The target was the periplasmic divalent cation tolerance protein of Kerstersia.

Target sequence: MTTLPPDCELLLSTFPDLALAQAVADELVLGGFAACVQIGAPVHSTYSWEGKLEHATEYPLQAKLSQAQRAGAIATIQRHHPYAVPEIICLPISAGLPAYLEWITACSTPAPAGPQA

Starting antibody Fv (each chain numbered sequentially; H: and L: mark heavy and light residues, and target residues are unprefixed): VH: EVQLQESGPSLVKPSQTLSLTCSVTGDSVTSSIWSWIRKFPGNKLEYMGYILSSGGTSYHPSLKSRISITRDTSKNQYYLQLNSVTTEDTATYYCARFLLEYWGQGTSVTVSS VL: DIVLTQSPATLSVTPGDSVSLSCRASQSVDFSLHWYQQKSHESPRLLIKYASQLVSGIPSRFSGSGSGTDFTLSINSVETEDFGMYFCQQLDSSGFTFGGGTKLEIK

The predicted pose of the binder on its target:
Amino acid sequence: MTTLPPDCELLLSTFPDLALAQAVADELVLGGFAACVQIGAPVHSTYSWEGKLEHATEYPLQAKLSQAQRAGAIATIQRHHPYAVPEIICLPISAGLPAYLEWITACSTPAPAGPQA
Amino acid sequence: EVQLQESGPSLVKPSQTLSLTCSVTGDSVTSSIWSWIRKFPGNKLEYMGYILSSGGTSYHPSLKSRISITRDTSKNQYYLQLNSVTTEDTATYYCARFLLEYWGQGTSVTVSS
Amino acid sequence: DIVLTQSPATLSVTPGDSVSLSCRASQSVDFSLHWYQQKSHESPRLLIKYASQLVSGIPSRFSGSGSGTDFTLSINSVETEDFGMYFCQQLDSSGFTFGGGTKLEIK
């Protein structure tokens, strides 16, 4: 029995408001870049930018995607993100339920034409 | 610079379909997310829905059974279709980019016999 | 749905006065509250995003404050070009909703 290789990834990003995070989540799923996107409760971000200590409230976004869709997912987020350098990072998924990992990969495939597929 | 301009009829009869066009310059209808908003008499604003760069749509729940937002990439236009209008649909209609940072001039639509 | 209640409905002032406009949300929107100005025969213009962030190109006499459910737009020394309608707007999970507006008019 062949083990499904873990070429699935978890993409992490943050957004300054919920409606934008939701629209980008929809873009990622409907564009075929992500199988599932979750938006978390707001977080309090602390960071240094241009020599200043900054604070912000942000909505975390995480997307499950195949490695093949990584570049397209990053481009999609970047295109709609209001920040010049938004947080977009990807982590490999080292293991998971095989049926779930297969579902992630399948979601990046356009729906078959008709029932014969 | 991004510019939007609404066009369409100013008078529509009840039970008919309202159809409006938004012409976009300075950006592409396939590169951004585009929306429709309306302002009723008495200054009440309502966000009607949007079309994603992927072509997917999201609509206000109260309008979902009657509304359609579509686009024509060759003309760089997107459209509002609102079916089965009543006098309560009388409003000024605006097209806007998703986060409402750019708005059209607005077009006044009256629904009357 | 989240209801945004703006008060007062009308505010009559003389140029040079300083004013505050209120927006109250029916439930917390954190900082996801934005302010728009609409002058007669014009489309709305974004003034303040995320409760307190002044949009580039907007005069510094405008400022915003608040979080959660209570928000304020302040105009220091009102100028004649500031008369018109002001709307608050939120962008949370219930979608985009607007307040009923405050009309700022000359006394």

All structures and binding outcomes were computed, and none was measured.

## Variant 1: H:S32E/L:D92G

In the starting design, which was the first template, H:Ser32 of CDR-H1 grazed His80 and L:Asp92 of CDR-L3 grazed Leu18 and Ala19. Replacing both was predicted to leave binding about the same, and the template was kept. The glutamate only brushed Arg79 and His80, while the glycine remained marginal, suggesting that neither position contributed much here.

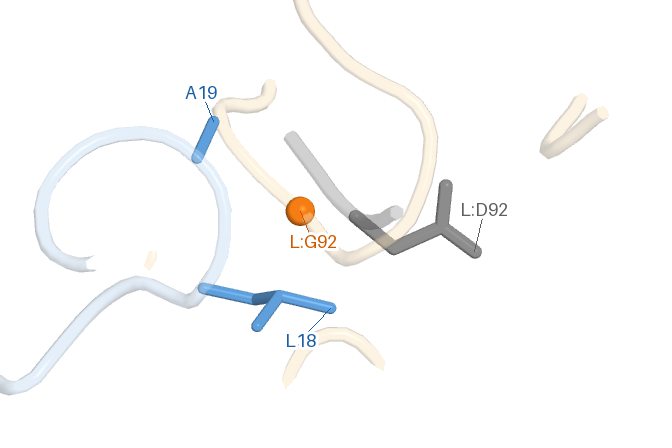
L:D92G near Leu18 and Ala19, with the old side chain gray, the new one orange and target residues blue. Throughout, dashed lines are the polar contacts of just the one model drawn; the description keeps to bonds found in a majority of the models.

## Variant 2: H:S32Q/L:S32H/L:Y50K

The two serines lightly touched His80 and Asp17, respectively, whereas L:Tyr50 of CDR-L2 lay against Pro16 and Asp17 and hydrogen-bonded to the latter. These edits were predicted to diminish binding greatly, and the variant could not be placed reliably on the target. Lysine may have been a poor substitute for the ring despite its complementary charge, although the other edits could also have been responsible.

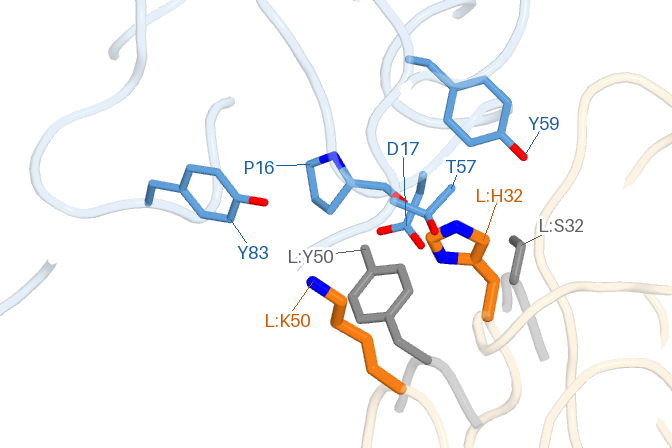
L:Y50K and L:S32H with Pro16, Asp17, Thr57 and Tyr59.

## Variant 3: L:L91D/L:S93Y

L:Leu91 rested against Asp17 and Ala19 and shared a main-chain hydrogen bond with Ala19; L:Ser93 skimmed Leu18. Binding was predicted to diminish. L:Asp91 preserved the leucine's contacts but brought a negative charge close to Asp17, making repulsion the likely cause. L:Tyr93 found no stable partner.

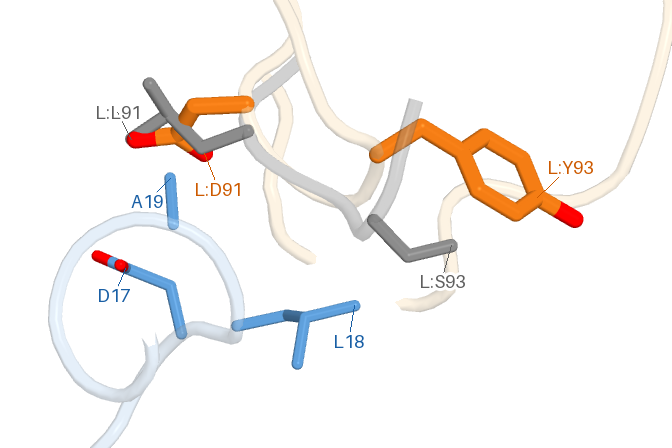
L:L91D and L:S93Y beside Asp17, Leu18 and Ala19.

## Variant 4: H:S31G/L:L91Y

H:Ser31 hydrogen-bonded through its backbone to Arg79, and L:Leu91 again started out against Asp17 and Ala19. Together the substitutions were predicted to diminish binding sharply. No dependable pose emerged. A rigid ring may fit poorly where CDR-L3 meets the target's main chain, though added flexibility at H:Gly31 could have contributed.

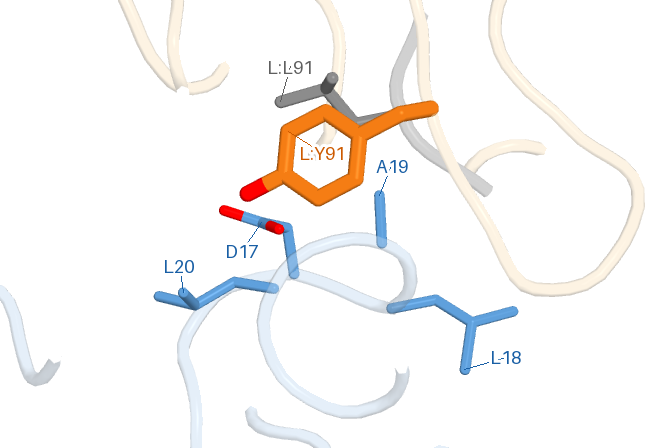
L:L91Y laid onto the earlier design's pose, with Asp17, Leu18, Ala19 and Leu20.

## Variant 5: H:L52A/H:S54G/H:G55R

In CDR-H2, H:Leu52 covered Ala23, Asp26 and Glu27 along a target helix, H:Ser54 bonded to Glu27 through both backbone and side chain, and H:Gly55 had no steady contact. The triple edit was predicted to diminish binding. The antibody adopted a different pose, with H:Ala52 against Gly31, H:Gly54 only near Gly31 and Ala111, and H:Arg55 unengaged. Trimming two contacting side chains probably loosened the loop's hold on the helix.

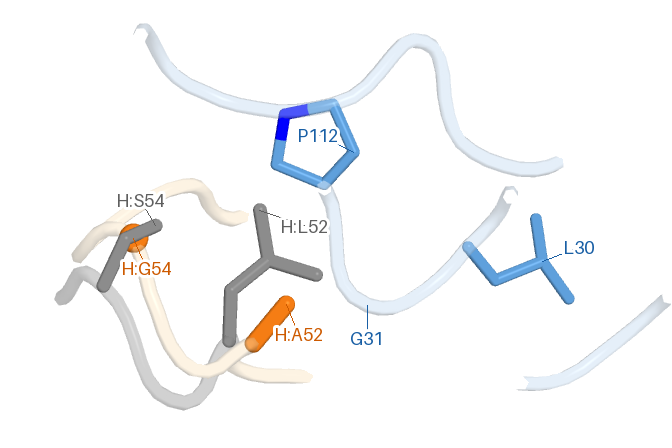
H:L52A and H:S54G near Leu30, Gly31 and Pro112, with the old binder laid onto the new pose.

## Variant 6: L:L91S/L:D92G

L:Leu91 offered Asp17 only a hydrocarbon side chain, and L:Asp92 sat at the fringe of Leu18 and Ala19. This pair was predicted to boost binding and became the template. L:Ser91 hydrogen-bonded to Asp17 while retaining the main-chain bond to Ala19, and L:Gly92 remained peripheral. New hydrogen bonds also joined L:Asp30 to Tyr59 and L:Ser32 to the Pro16 backbone. A hydroxyl plausibly suited the carboxylate better than leucine had, though the serine was never tested without the glycine.

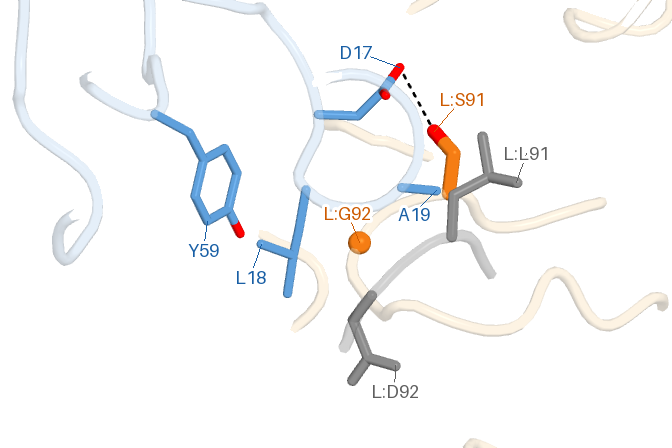
L:L91S and L:D92G with Asp17, Leu18, Ala19 and Tyr59.

## Variant 7: H:S54T/L:S91G/L:G92A

H:Ser54 bonded to Glu27 and touched Leu30, L:Ser91 bonded to Asp17 and Ala19, and L:Gly92 brushed Leu18 and Tyr59. The combination was predicted to diminish binding markedly. H:Thr54 reproduced the serine's contacts, but L:Gly91 and L:Ala92 made only glancing contact with Asp17, Leu18 and Ala19. The loss of both bonds at position 91 was the likeliest explanation.

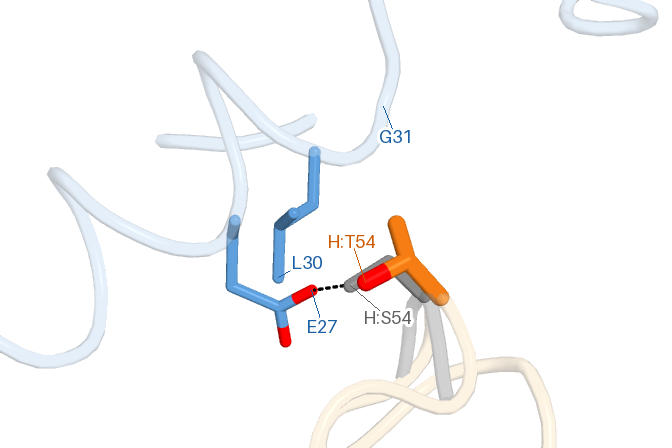
H:S54T beside Glu27, Leu30 and Gly31.

## Variant 8: L:D30G/L:G92D

L:Asp30 of CDR-L1 lay against Thr57 and hydrogen-bonded to Tyr59, both strand residues, while L:Gly92 contributed little. Predicted binding hardly changed, so the template stayed. L:Gly30 lost contact, but L:Asp92 took over the bond to Tyr59 and formed main-chain bonds with Leu18 and Ala19. L:Phe31 left Thr57, and L:Ser91 lost its Ala19 bond. Gains and losses apparently cancelled.

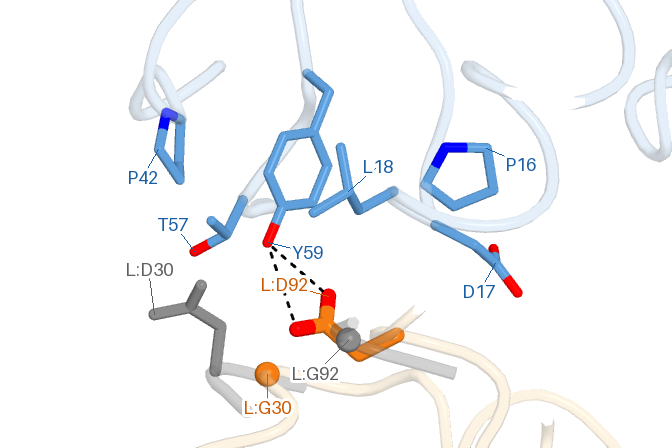
L:G92D and L:D30G with Pro16, Asp17, Leu18, Pro42, Thr57 and Tyr59.

## Variant 9: H:Y50F/H:S54T/L:G92P

H:Tyr50 skimmed Ala23 and Asp26, H:Ser54 engaged Glu27 and Leu30, and L:Gly92 lay loosely by Leu18 and Tyr59. These changes were predicted to diminish binding severely, leaving no trustworthy pose. Proline restricts the backbone and lacks an amide hydrogen, so it may have distorted CDR-L3 beside the bonds of L:Ser91, but its effect was not isolated.

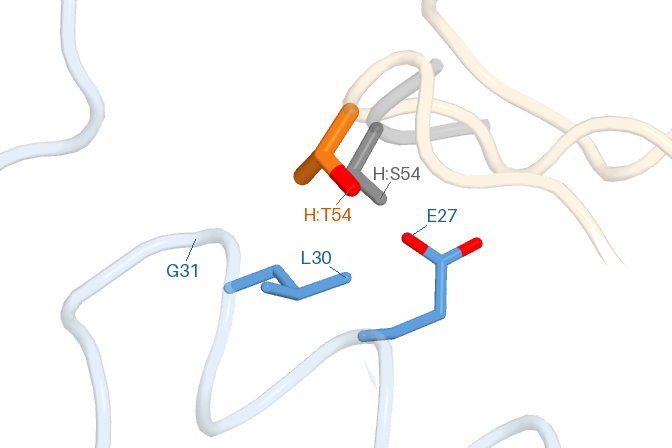
H:S54T near Glu27, Leu30 and Gly31.

## Variant 10: H:L99F/L:Y50I

H:Leu99 of CDR-H3 contacted Leu20, and L:Tyr50 spanned Pro16 and Asp17. The variant was predicted to diminish binding substantially. H:Phe99 still met Leu20, but L:Ile50 reached only Pro16 and could not hydrogen-bond to Asp17. L:Ser91 also lost its packing with Asp17, although L:Asp30 gained some with Tyr59. Poorer engagement of Asp17 seemed the main cost.

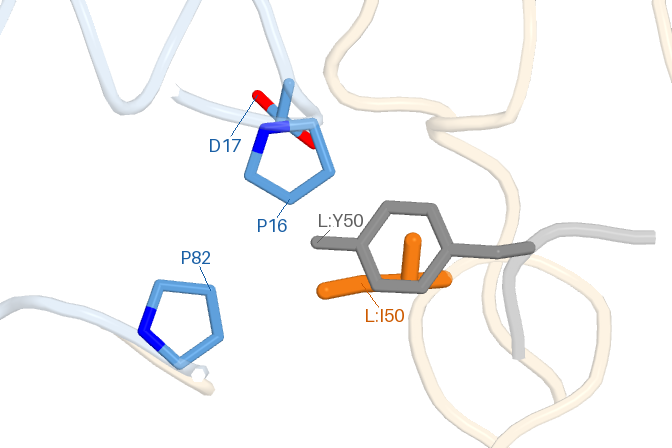
L:Y50I with Pro16, Asp17 and Pro82.

## Variant 11: H:S54V/L:D30Y

Both original side chains made hydrogen bonds, H:Ser54 to Glu27 and L:Asp30 to Tyr59, and they also touched Leu30 and Thr57, respectively. Their replacement was predicted to boost binding, and both edits were carried forward. H:Val54 kept the backbone bond to Glu27 and nestled against Glu27, Leu30 and Gly31, while L:Tyr30 covered Pro42 and Thr57. Broader packing apparently outweighed the two lost hydrogen bonds, though each edit's share was unknown.

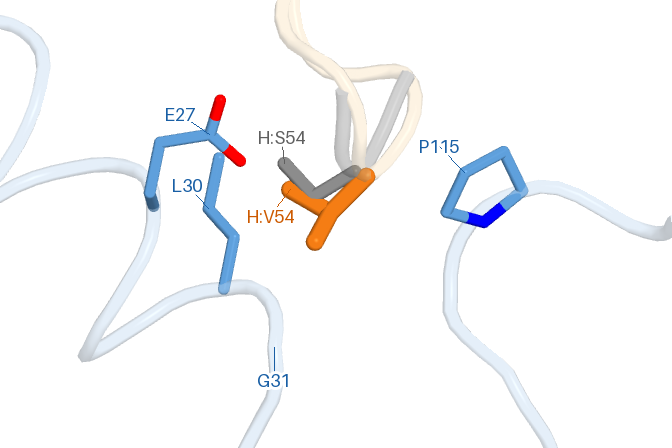
H:S54V with Glu27, Leu30, Gly31 and Pro115.

## Variant 12: L:Y30F/L:S91R

L:Tyr30 rested on Pro42 and Thr57, and L:Ser91 bonded to Asp17 and the main chain of Leu18 and Ala19. The edits were predicted to leave binding essentially unchanged and were not retained. L:Phe30 kept the ring's contacts and added Tyr59. L:Arg91 formed a salt bridge with Asp17 and preserved the main-chain bonds, while L:Ser32 gained a bond to Asp17. Position 91 thus seemed to accommodate a long, flexible donor as well as a small one.

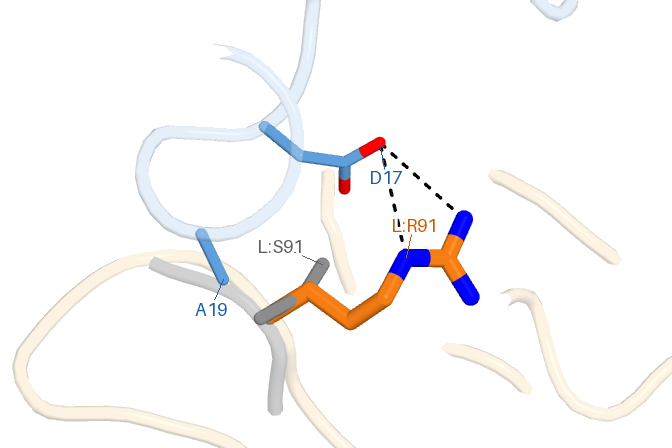
L:S91R beside Asp17 and Ala19.

## Variant 13: H:S31N/L:F31Q/L:S94V

H:Ser31 by then only grazed Arg79 and His80, L:Phe31 leaned on Thr57, and L:Ser94 skirted Leu18 and Ala19. A boost in binding was predicted, and this variant became the template. H:Asn31 restored the backbone bond to Arg79, L:Gln31 hydrogen-bonded to both the backbone and side chain of Thr57, and L:Val94 reached Gln22. An amide probably suited the polar strand better than a phenyl ring, but any of the three edits could have supplied the gain.

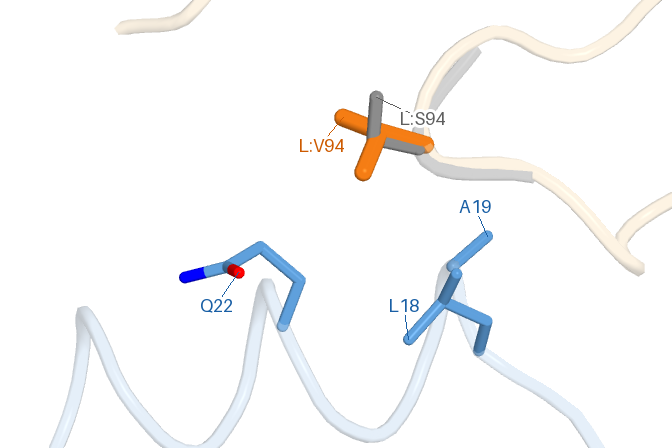
L:S94V with Leu18, Ala19 and Gln22.

## Variant 14: H:S32D/H:L99G/L:F96I

H:Ser32 was marginal at His80, H:Leu99 touched Leu20, and L:Phe96 touched Ala19. Little change in binding was predicted, and the template stood. H:Asp32 remained marginal and L:Ile96 still met Ala19, but H:Gly99 lost contact. The hydrogen bonds from L:Gln31 to the Thr57 side chain and from L:Ser91 to Asp17 also disappeared. The contacts did not explain why these losses cost so little.

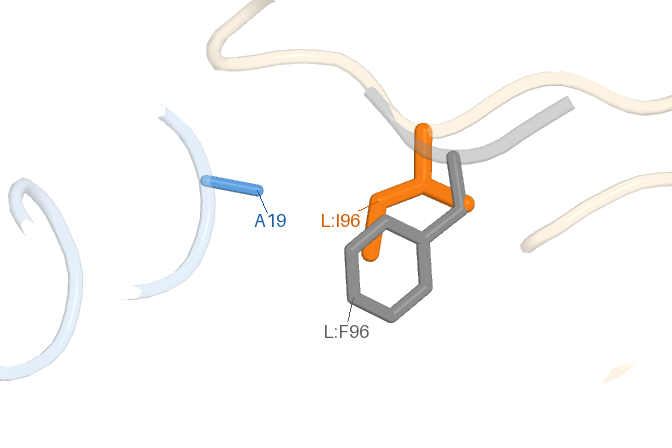
L:F96I beside Ala19.

## Variant 15: H:S32P/H:F98W/L:Y50F

H:Ser32 brushed His80, H:Phe98 covered Ala19, Leu20 and Ala23, and L:Tyr50 donated its hydrogen bond to Asp17 while lying against that residue and Pro16. Binding was predicted to diminish steeply. H:Pro32 stayed peripheral and both new rings kept their packing partners, but L:Phe50 could not form the bond. H:Ile33 also lost Glu27, H:Leu99 lost Leu20, and L:Gln31 lost the Thr57 backbone. The missing hydroxyl fitted the earlier results at light position 50, though proline or the bulkier tryptophan may have disturbed the neighbouring contacts.

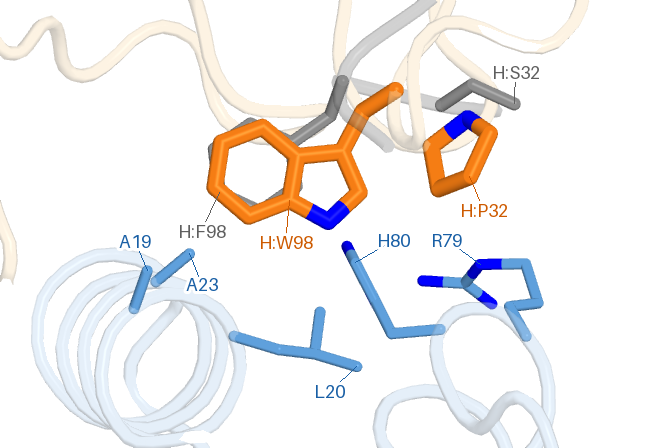
H:F98W and H:S32P with Ala19, Leu20, Ala23, Arg79 and His80.

## Variant 16: H:S53R/L:S93L

H:Ser53 bonded to Glu27 through backbone and side chain, and L:Ser93 lightly touched Leu18 and Ala19. This pair was predicted to diminish binding. H:Arg53 kept only the backbone bond and lay against Arg79 and His80, probably incurring repulsion from Arg79. L:Leu93 added nothing, while contacts of H:Phe98 with Ala19, L:Gln31 with the Thr57 side chain and L:Val94 with Gln22 were lost.

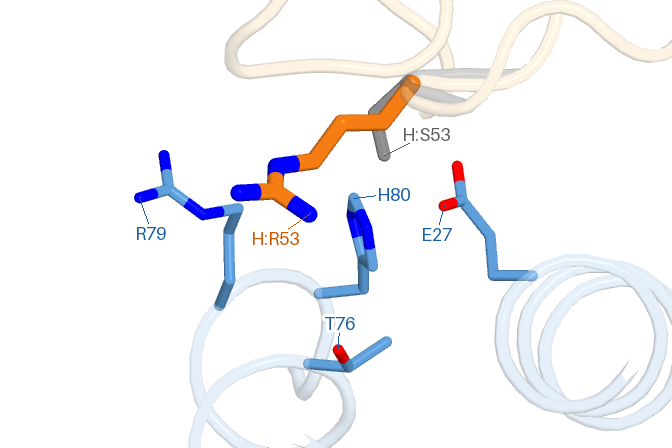
H:S53R with Glu27, Thr76, Arg79 and His80.

## The final design and the target's preferences

The best design was variant 13, which carried H:S31N/H:S54V/L:D30Y/L:F31Q/L:L91S/L:D92G/L:S94V. Its interface was modelled with confidence, and together the edits were predicted to boost binding greatly over the start.

Final sequence: VH: EVQLQESGPSLVKPSQTLSLTCSVTGDSVTNSIWSWIRKFPGNKLEYMGYILSVGGTSYHPSLKSRISITRDTSKNQYYLQLNSVTTEDTATYYCARFLLEYWGQGTSVTVSS VL: DIVLTQSPATLSVTPGDSVSLSCRASQSVYQSLHWYQQKSHESPRLLIKYASQLVSGIPSRFSGSGSGTDFTLSINSVETEDFGMYFCQQSGSVGFTFGGGTKLEIK

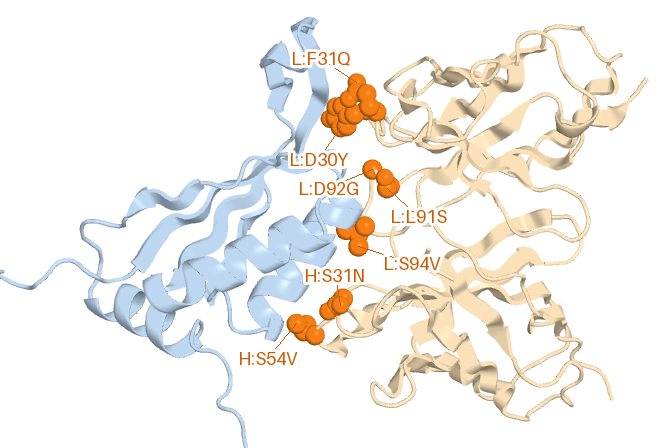
The final complex, with the target pale blue, the binder pale orange and side chains differing from the start as orange spheres.

The predictions favored hydrogen-bond donors around Asp17: tyrosine at L:50, and serine or arginine at L:91 with main-chain bonds to Leu18 and Ala19. Along the helix they favored nonpolar cover from H:Phe98, H:Leu52, H:Ile33 and H:Val54, with H:Ser53 bonding to Glu27. At the edges, the favored designs had an aromatic ring at L:30 over Pro42 and Thr57, glutamine at L:31 for Thr57, valine at L:94 against Gln22, and a backbone bond from H:Asn31 to Arg79.

The predictions disfavored an acid at L:91 facing Asp17, an arginine at H:53 beside Arg79, trimming of CDR-H2, and prolines at L:92 or H:32. Every variant that replaced L:Tyr50, or put glycine or tyrosine at L:91, was predicted to bind far more weakly. Because edits always came in groups, these preferences remained inferences about the individual positions.